# Mutational analysis of a minibinder against a YggU family protein

Target, a YggU family protein from the Parcubacteria group: MYIKVEVLAGAKEESVEKTGCDSFVISVREKAEQNSANRRILELIRTEFGGRGVVVKIISGHHSPRKILSVEKPPPRRPAEEARKNPPEKRDLK

Starting design, a 64-residue minibinder: GPDDEDVDEFFAALYRDFPRELRRFFRRLRRVLKRRGKRAARRFVERHGPEEARQRIRLYLDFP

Co-folded model of the target and the binder:
């Protein structure tokens, strides 16, 4: 799913405000020209959507306060073991 | 108004993420945006926009 984020970089206090169903305003202490600002924004959004397993990426606006992000809910569990009781043993082949 | 670099990055992401068949629409949208502004671009998307890209374009055009 996609969200839009408006970023206030170099703020004195960090904050996350949801301004609509797919809209956020985020303040970070990191300066706009630092890679750390983008990293912190991704962390804050990931936490906002539940943390564990949530994947957040910047789709556009890497160098802009107006960013579009993709948010993917927790990755599917791939517990290899969902039903592996008895593998088919009929495949005898010689 | 939108920064040229910001607009360039947005459209590059559309070209990256959507099928090549949509590129003519994206070029037309970009031209409408540059020549007539965001309101005209929103109307253009509403009338002609492919459904699979519409949400992402609307989010971008909704920035102030």

The site comprises the target's strand residues Tyr2 to Glu6, Ile59, Ser60 and Arg66 to Ile68, together with loop residues Asp22 and Gly61 to Ser64. The binder faces it with helix 1, helix 4 and its C-terminal loop.

All structures and binding outcomes here are computed, not measured. Each trial mutates the baseline, meaning the best design so far, and is compared with it.

## 1. Leu59Asp

The binder's Leu59, in helix 4, packs against target Tyr2, Ile3, Lys4 and Asp22. The predicted outcome of Leu59Asp is a large loss of engagement. The variant has no reliable pose, probably because a short carboxylate removes nonpolar packing and puts negative charge near the target's Asp22.

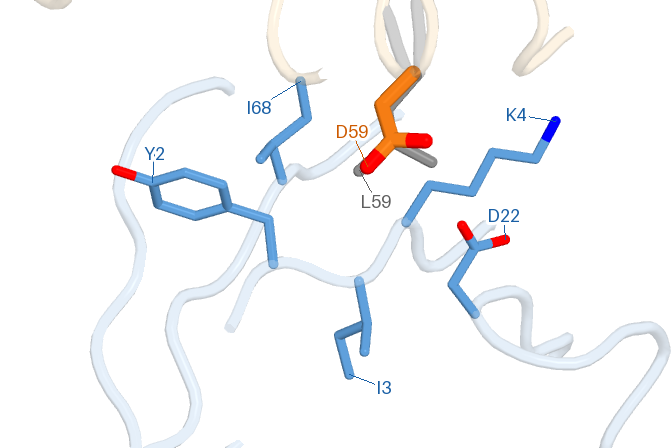
Leu59Asp overlaid on the baseline pose near target Tyr2, Ile3, Lys4 and Asp22, with the old side chain gray, the new one orange and target residues blue. In every panel, a dashed line is a polar contact in that particular model; a bond that most other predictions lack is treated as absent in the text.

## 2. Phe10Thr

Phe10, in the binder's helix 1, only grazes target Ser60. The bottom line on Phe10Thr is much poorer predicted binding, with no dependable placement on the target. So light a contact does not explain the loss; the ring may support the binder's own fold.

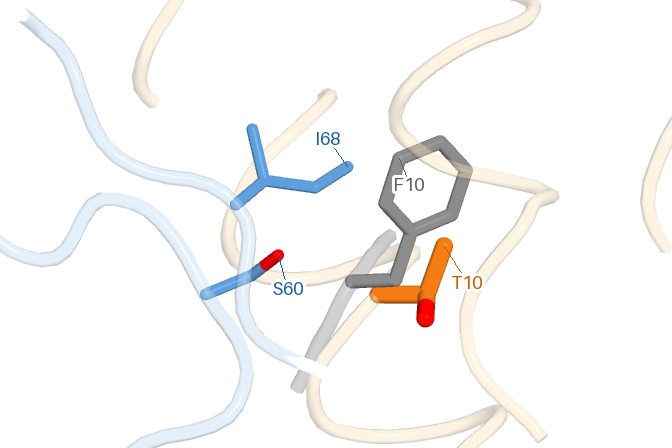
Phe10Thr overlaid on the baseline pose, with target Ser60 and Ile68.

## 3. Gln55Lys and Arg56Tyr

In binder helix 4, Gln55 brushes target Tyr2, while Arg56 hydrogen-bonds to Tyr2 and packs against Tyr2, Ile59 and Ile68. The double mutant's modelled binding underperforms the baseline. Its pose is uncertain, and the effects of the two mutations cannot be separated.

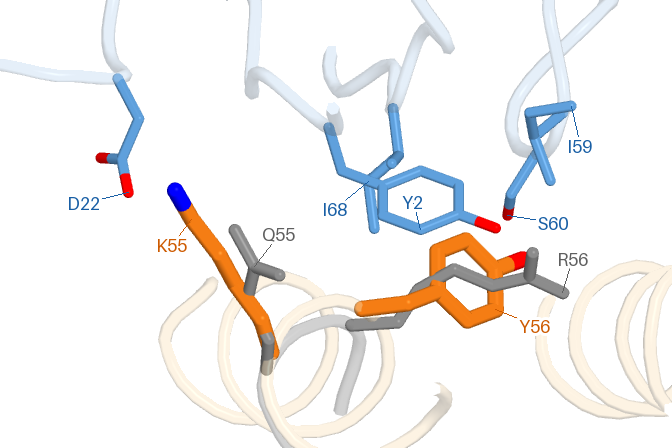
Gln55Lys and Arg56Tyr, with target Tyr2, Asp22, Ile59 and Ile68.

## 4. Asp6Lys and Phe63Tyr

The binder's Asp6, in helix 1, hydrogen-bonds to target Ser64, and its Phe63, in the C-terminal loop, rests against target Lys4, Val5, Arg66, Lys67 and Ile68. Should the binder carry both mutations, its affinity is expected to fall sharply. No trustworthy pose emerges. A lysine near the target's Arg66 or a hydroxyl on the closely packed ring could be responsible.

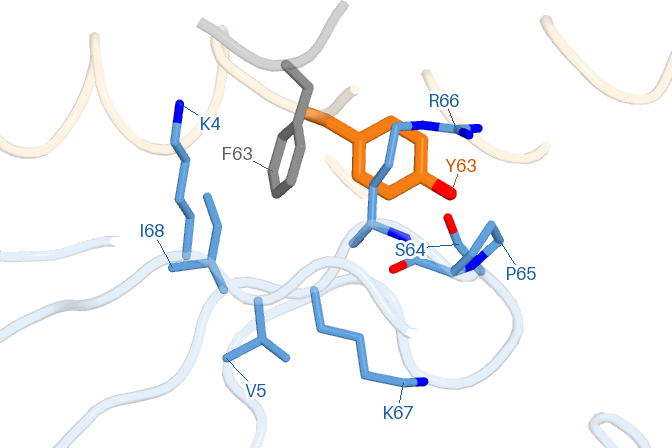
Phe63Tyr overlaid on the baseline pose, with target Lys4, Val5, Arg66, Lys67 and Ile68.

## 5. Phe63Pro

This trial replaces only binder Phe63, whose ring lies across the target strands bearing Val5 and Ile68. The computed outcome of Phe63Pro is a large loss, and the complex is poorly defined. Proline probably cannot cover the same surface, and it also constrains the loop backbone.

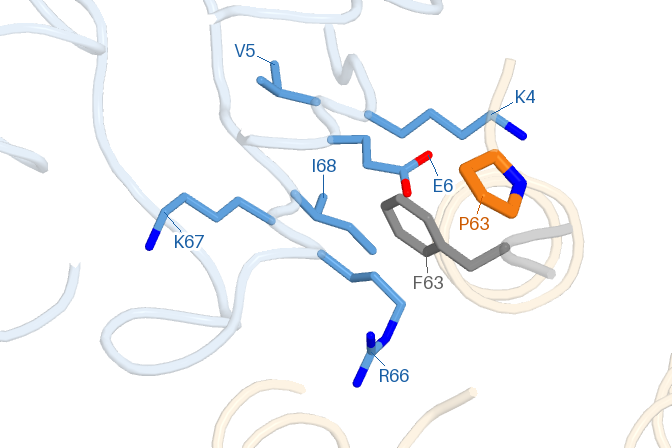
Phe63Pro overlaid on the baseline pose, with target Lys4, Val5, Arg66 and Ile68.

## 6. Arg16Val and Leu59Glu

Binder Arg16, in helix 1, hydrogen-bonds to the backbone of target Ile59, and binder Leu59 packs along target Tyr2 to Lys4 and against Asp22. For this pair, predicted binding is far poorer, without a credible pose. The result is consistent with trial 1 in disfavoring an acid at binder position 59, although valine also gives up the arginine's hydrogen bond.

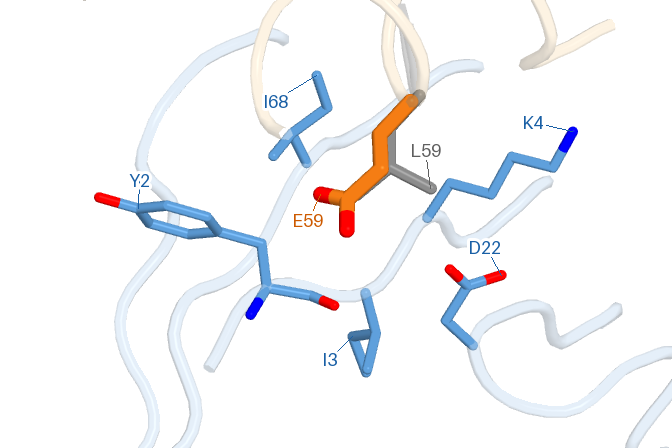
Leu59Glu overlaid on the baseline pose, with target Tyr2, Ile3, Lys4 and Asp22.

## 7. Tyr60Ile

Tyr60, in the binder's helix 4, makes marginal contact with target Ile68. The Tyr60Ile variant falls far short of the baseline in modelled binding and cannot be placed reliably. The contacts offer little explanation, but the aromatic ring may brace the neighboring interface residues.

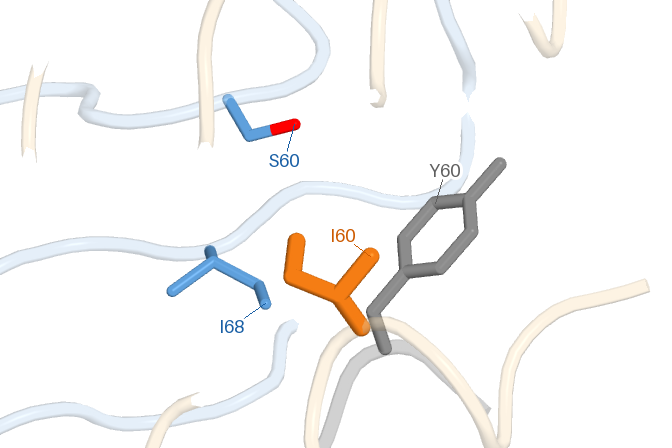
Tyr60Ile, with target Ser60 and Ile68.

## 8. Phe18Tyr

Phe18, in the binder loop after helix 1, just reaches target Tyr2. With Phe18Tyr, affinity is expected to hold roughly steady, and the baseline stays as it is. The tyrosine touches Tyr2 just as lightly, suggesting that there is room for a hydroxyl but little use for it. Elsewhere, binder Glu9 and Phe63 stop packing against target His62 and Lys67, respectively.

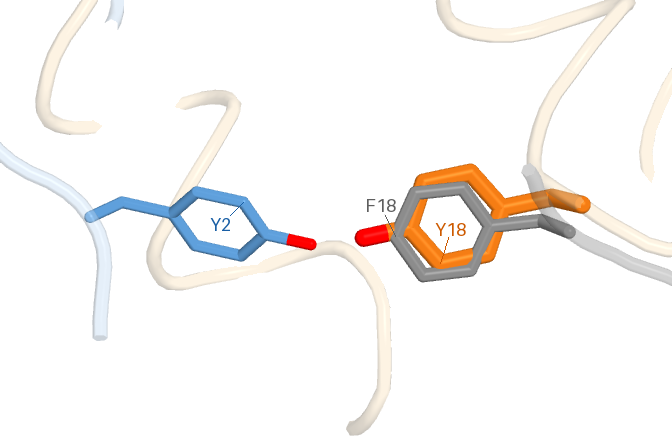
Phe18Tyr, with target Tyr2.

## 9. Phe10Glu

Binder Phe10, which skims target Ser60, now becomes an acid. The predicted result of Phe10Glu is a large loss of engagement, with no settled pose. As with threonine, a polar side chain seems unable to replace the ring's packing, perhaps within the binder itself.

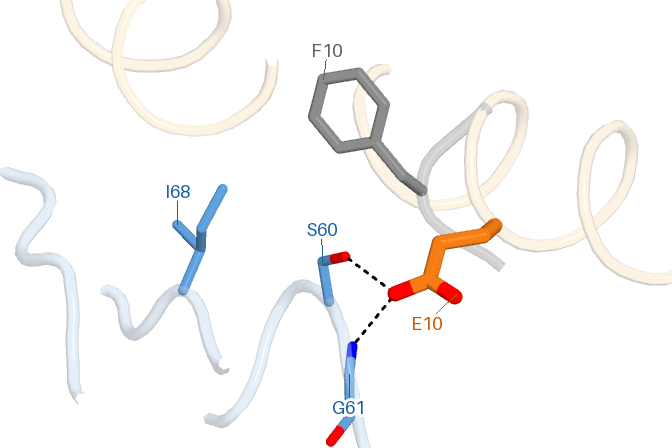
Phe10Glu, with target Ser60, Gly61 and Ile68.

## 10. Phe63Tyr

Here the only change is a hydroxyl on binder Phe63, which packs against target Lys4, Val5 and Arg66 to Ile68. On balance, Phe63Tyr gives much poorer computed binding and an unreliable pose. This mutation alone could therefore account for trial 4. The ring probably sits too snugly to accept an extra polar group.

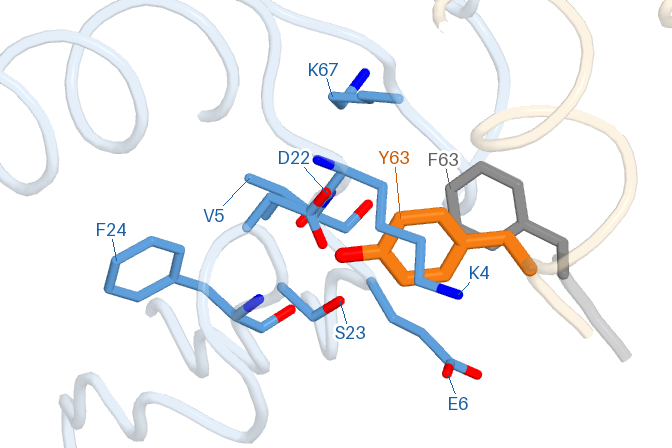
Phe63Tyr overlaid on the baseline pose, with target Lys4, Val5, Glu6 and Lys67.

## 11. Glu9Lys and Phe63Tyr

Glu9, in binder helix 1, packs against target Ser60, Gly61 and His62, hydrogen-bonding to the Gly61 and His62 backbone and the His62 side chain. Binder Phe63 lies against the strands around target Val5 and Ile68. The double mutant's predicted binding greatly underperforms the baseline, and no firm pose is found. Because Phe63Tyr alone does comparable harm, the effect of the charge reversal remains unknown.

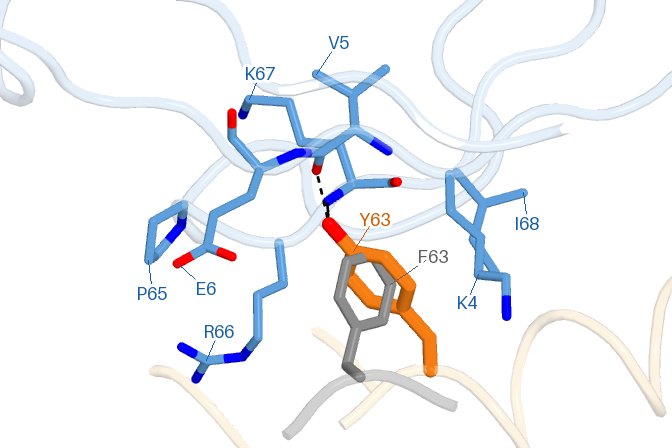
Phe63Tyr, with target Lys4, Val5, Arg66, Lys67 and Ile68.

## 12. Glu9Met and Phe10Ile

Binder Glu9 hydrogen-bonds to the target's Gly61 and His62, and binder Phe10 lightly touches target Ser60. If the binder carries both mutations, its affinity is expected to fall. The pose is doubtful. Methionine cannot reproduce the carboxylate's hydrogen bonds and isoleucine lacks the ring, so either may contribute.

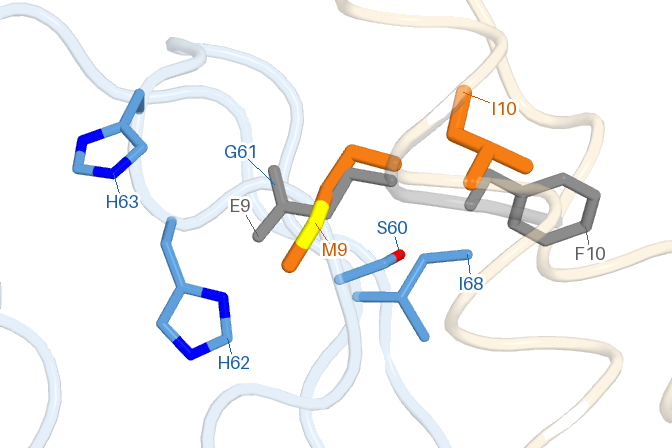
Glu9Met and Phe10Ile overlaid on the baseline pose, with target Ser60, Gly61 and His62.

## 13. Tyr60Val

A small branched residue replaces binder Tyr60, which lies at the edge of target Ile68. The modelled outcome of Tyr60Val is a large loss, leaving the binder's placement unresolved. Valine and isoleucine are both smaller than tyrosine and branched close to the backbone, so lost packing or a less stable helix could explain both results.

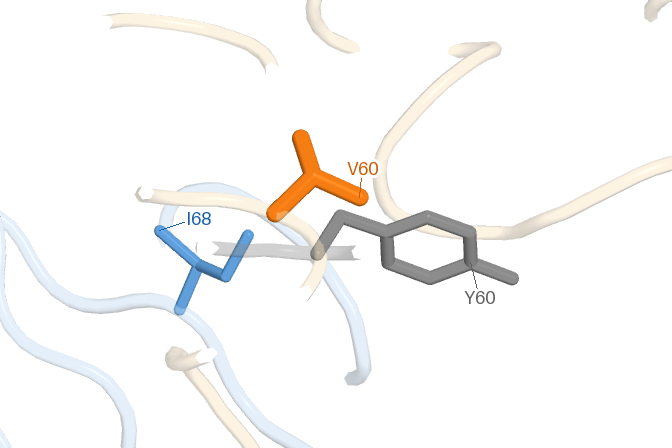
Tyr60Val overlaid on the baseline pose, with target Ile68.

## 14. Glu9Met and Phe10Tyr

This trial again alters binder Glu9, which holds the target's Gly61 and His62, and binder Phe10, which grazes target Ser60. The net prediction is far poorer binding, with no convincing pose. With Glu9Met common to both, tyrosine appears to fare worse than the isoleucine of trial 12. Position 10 may need nonpolar character, which aromaticity alone does not ensure.

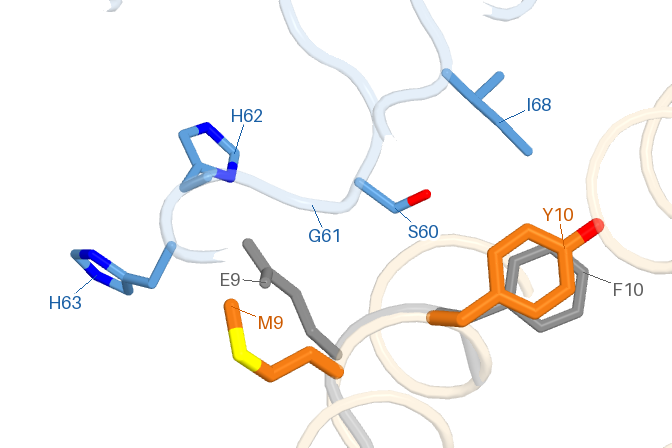
Glu9Met and Phe10Tyr overlaid on the baseline pose, with target Ser60, Gly61 and His62.

## 15. Pro2Phe and Gln55His

Pro2, in the binder's N-terminal loop, has no stable target contact, and binder Gln55 brushes target Tyr2. The variant's predicted binding outperforms the baseline, so both mutations are carried forward. Phe2 packs against target Arg66, and His55 hydrogen-bonds to target Asp22. An aromatic face suits arginine's flat guanidinium group and histidine can donate a hydrogen bond to a carboxylate, so either could underlie the gain.

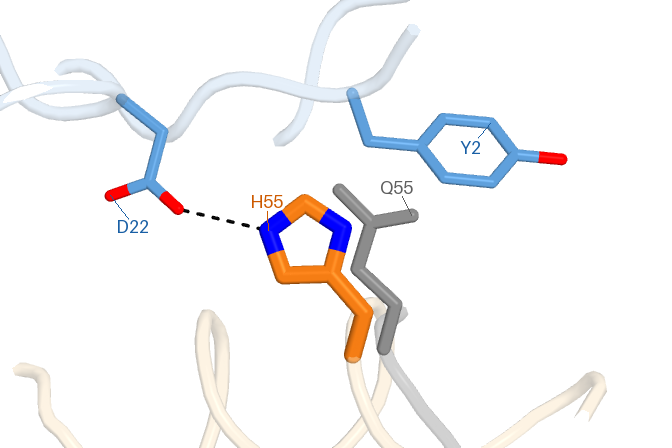
Gln55His, with target Tyr2 and Asp22.

## 16. Asp17Glu and Arg56Phe

Asp17, in binder helix 1, scarcely contacts target Ile59. Binder Arg56 hydrogen-bonds to target Tyr2 and packs against Tyr2 and Ile59. With both mutations, affinity is expected to rise, and the pair joins the baseline.

The longer Glu17 hydrogen-bonds to target Tyr2 and packs against target Ile59. Phe56 covers target Tyr2, Ile59 and Ile68, and binder Leu59 also reaches Ile68. Glutamate plausibly takes over the hydrogen bond while phenylalanine fills a nonpolar patch, though neither is tested alone. Trial 3 differs in both the ring's hydroxyl and the partner mutation, so the cause of that contrast is unclear.

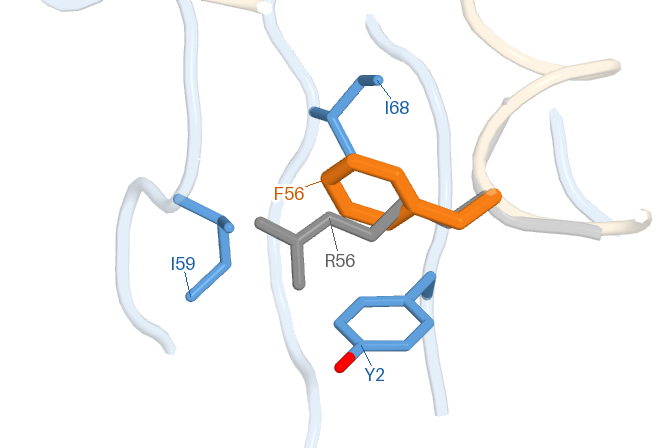
Arg56Phe, with target Tyr2, Ile59 and Ile68.

## 17. Glu17Pro

The binder's Glu17 hydrogen-bonds to target Tyr2 and lies against target Ile59. The computed outcome of Glu17Pro is a large loss of engagement, and the pose becomes uncertain. Proline cannot form that hydrogen bond and probably distorts the end of helix 1.

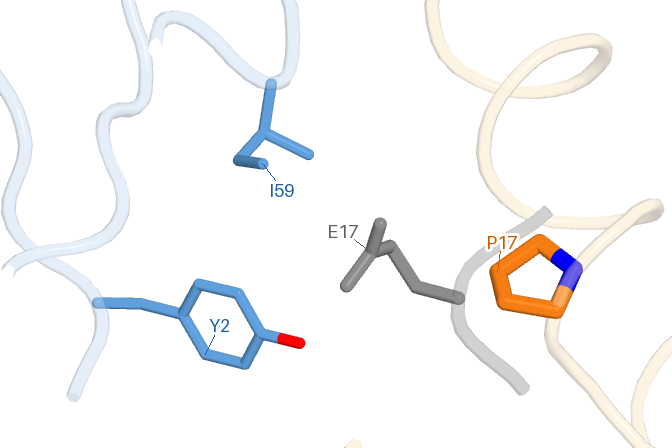
Glu17Pro overlaid on the baseline pose, with target Tyr2 and Ile59.

## 18. Asp62Ser

Asp62, in binder helix 4, hydrogen-bonds through its backbone to target Lys4. The bottom line on Asp62Ser is improved predicted binding, and the mutation is retained. Ser62 also hydrogen-bonds to Lys4, and binder Phe18 now packs against target Tyr2. Binder Glu9 loses its hydrogen bonds to the target's Gly61 backbone and His62 side chain, and binder Leu59 leaves target Asp22. These mixed changes do not clearly explain the gain; a small neutral residue may simply seat better here.

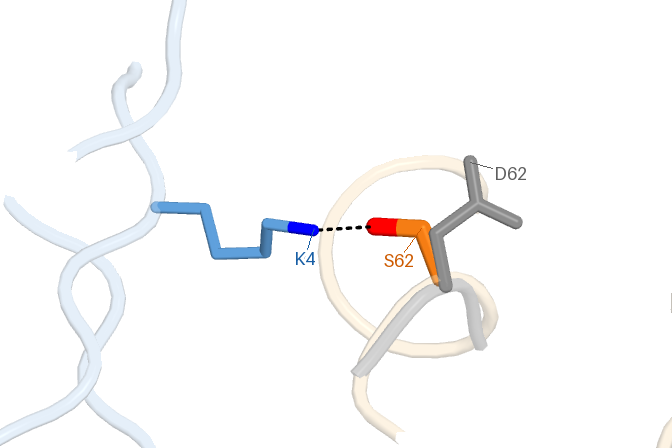
Asp62Ser, with target Lys4.

## 19. Asp6Glu

The binder's Asp6 now has both a hydrogen bond to target Ser64 and a salt bridge with target Arg66. The Asp6Glu variant underperforms the baseline in modelled binding and is not kept. Glu6 preserves both interactions and adds packing against Arg66. Binder Tyr60 gains packing on target Ile68, while binder Glu17 loses packing on target Tyr2. The contacts do not account well for the decline, though the longer, more flexible acid may shift the binder.

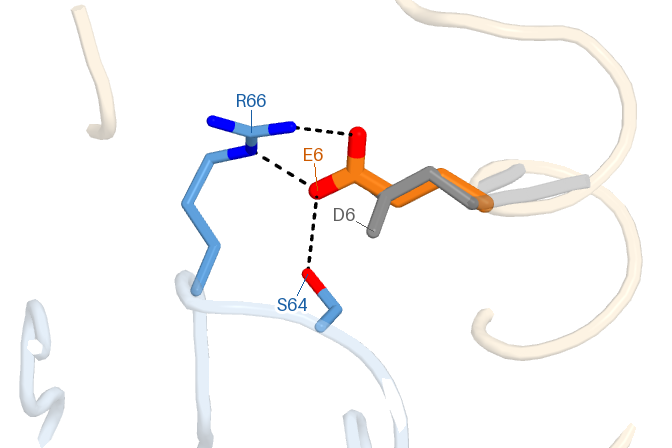
Asp6Glu, with target Ser64 and Arg66.

## Final design

The best design is that of trial 18, which carries Pro2Phe, Asp17Glu, Gln55His, Arg56Phe and Asp62Ser. It is predicted to bind far better than the starting design, with a confidently modelled interface.

Final sequence: GFDDEDVDEFFAALYREFPRELRRFFRRLRRVLKRRGKRAARRFVERHGPEEARHFIRLYLSFP

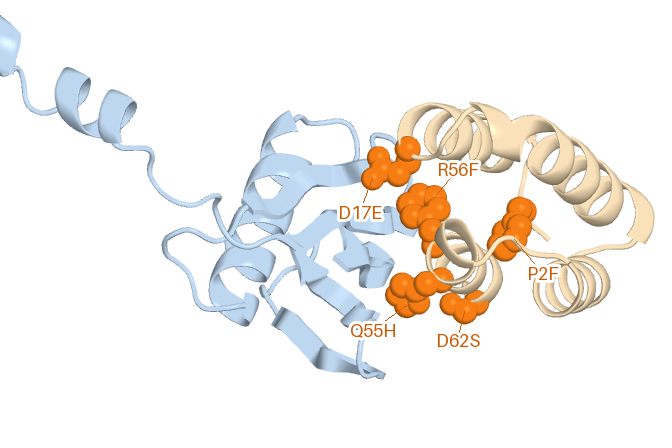
The final complex, with the target pale blue, the binder pale orange and side chains that differ from the start as orange spheres.

## What the target wants from a binder

The predictions favor nonpolar side chains over the target's strands. Binder Leu59 covers target Tyr2 to Lys4 and Ile68, and binder Phe63 covers target Lys4 to Glu6, Arg66 and Lys67. Binder Phe56, introduced together with Glu17, lies on target Tyr2, Ile59 and Ile68. The binder's Phe10 and Tyr60 are best kept despite their light initial contacts, whereas position 18 accepts phenylalanine or tyrosine.

Around this core, the favored design places polar partners. Binder Asp6 meets target Ser64 and Arg66, and binder Glu9 and Arg16 hold the backbone of target His62 and Ile59, respectively. Binder Glu17 hydrogen-bonds to target Tyr2, binder His55 to target Asp22, and binder Ser62 to target Lys4. The evidence for Glu9, Arg16 and His55 comes only from paired mutations, as does that for Phe2, whose contact with target Arg66 does not persist in the final model.

In the binder, the predictions argue against an acid at position 59, tyrosine or proline at 63, polar residues at 10, isoleucine or valine at 60, proline at 17 and a longer acid at 6.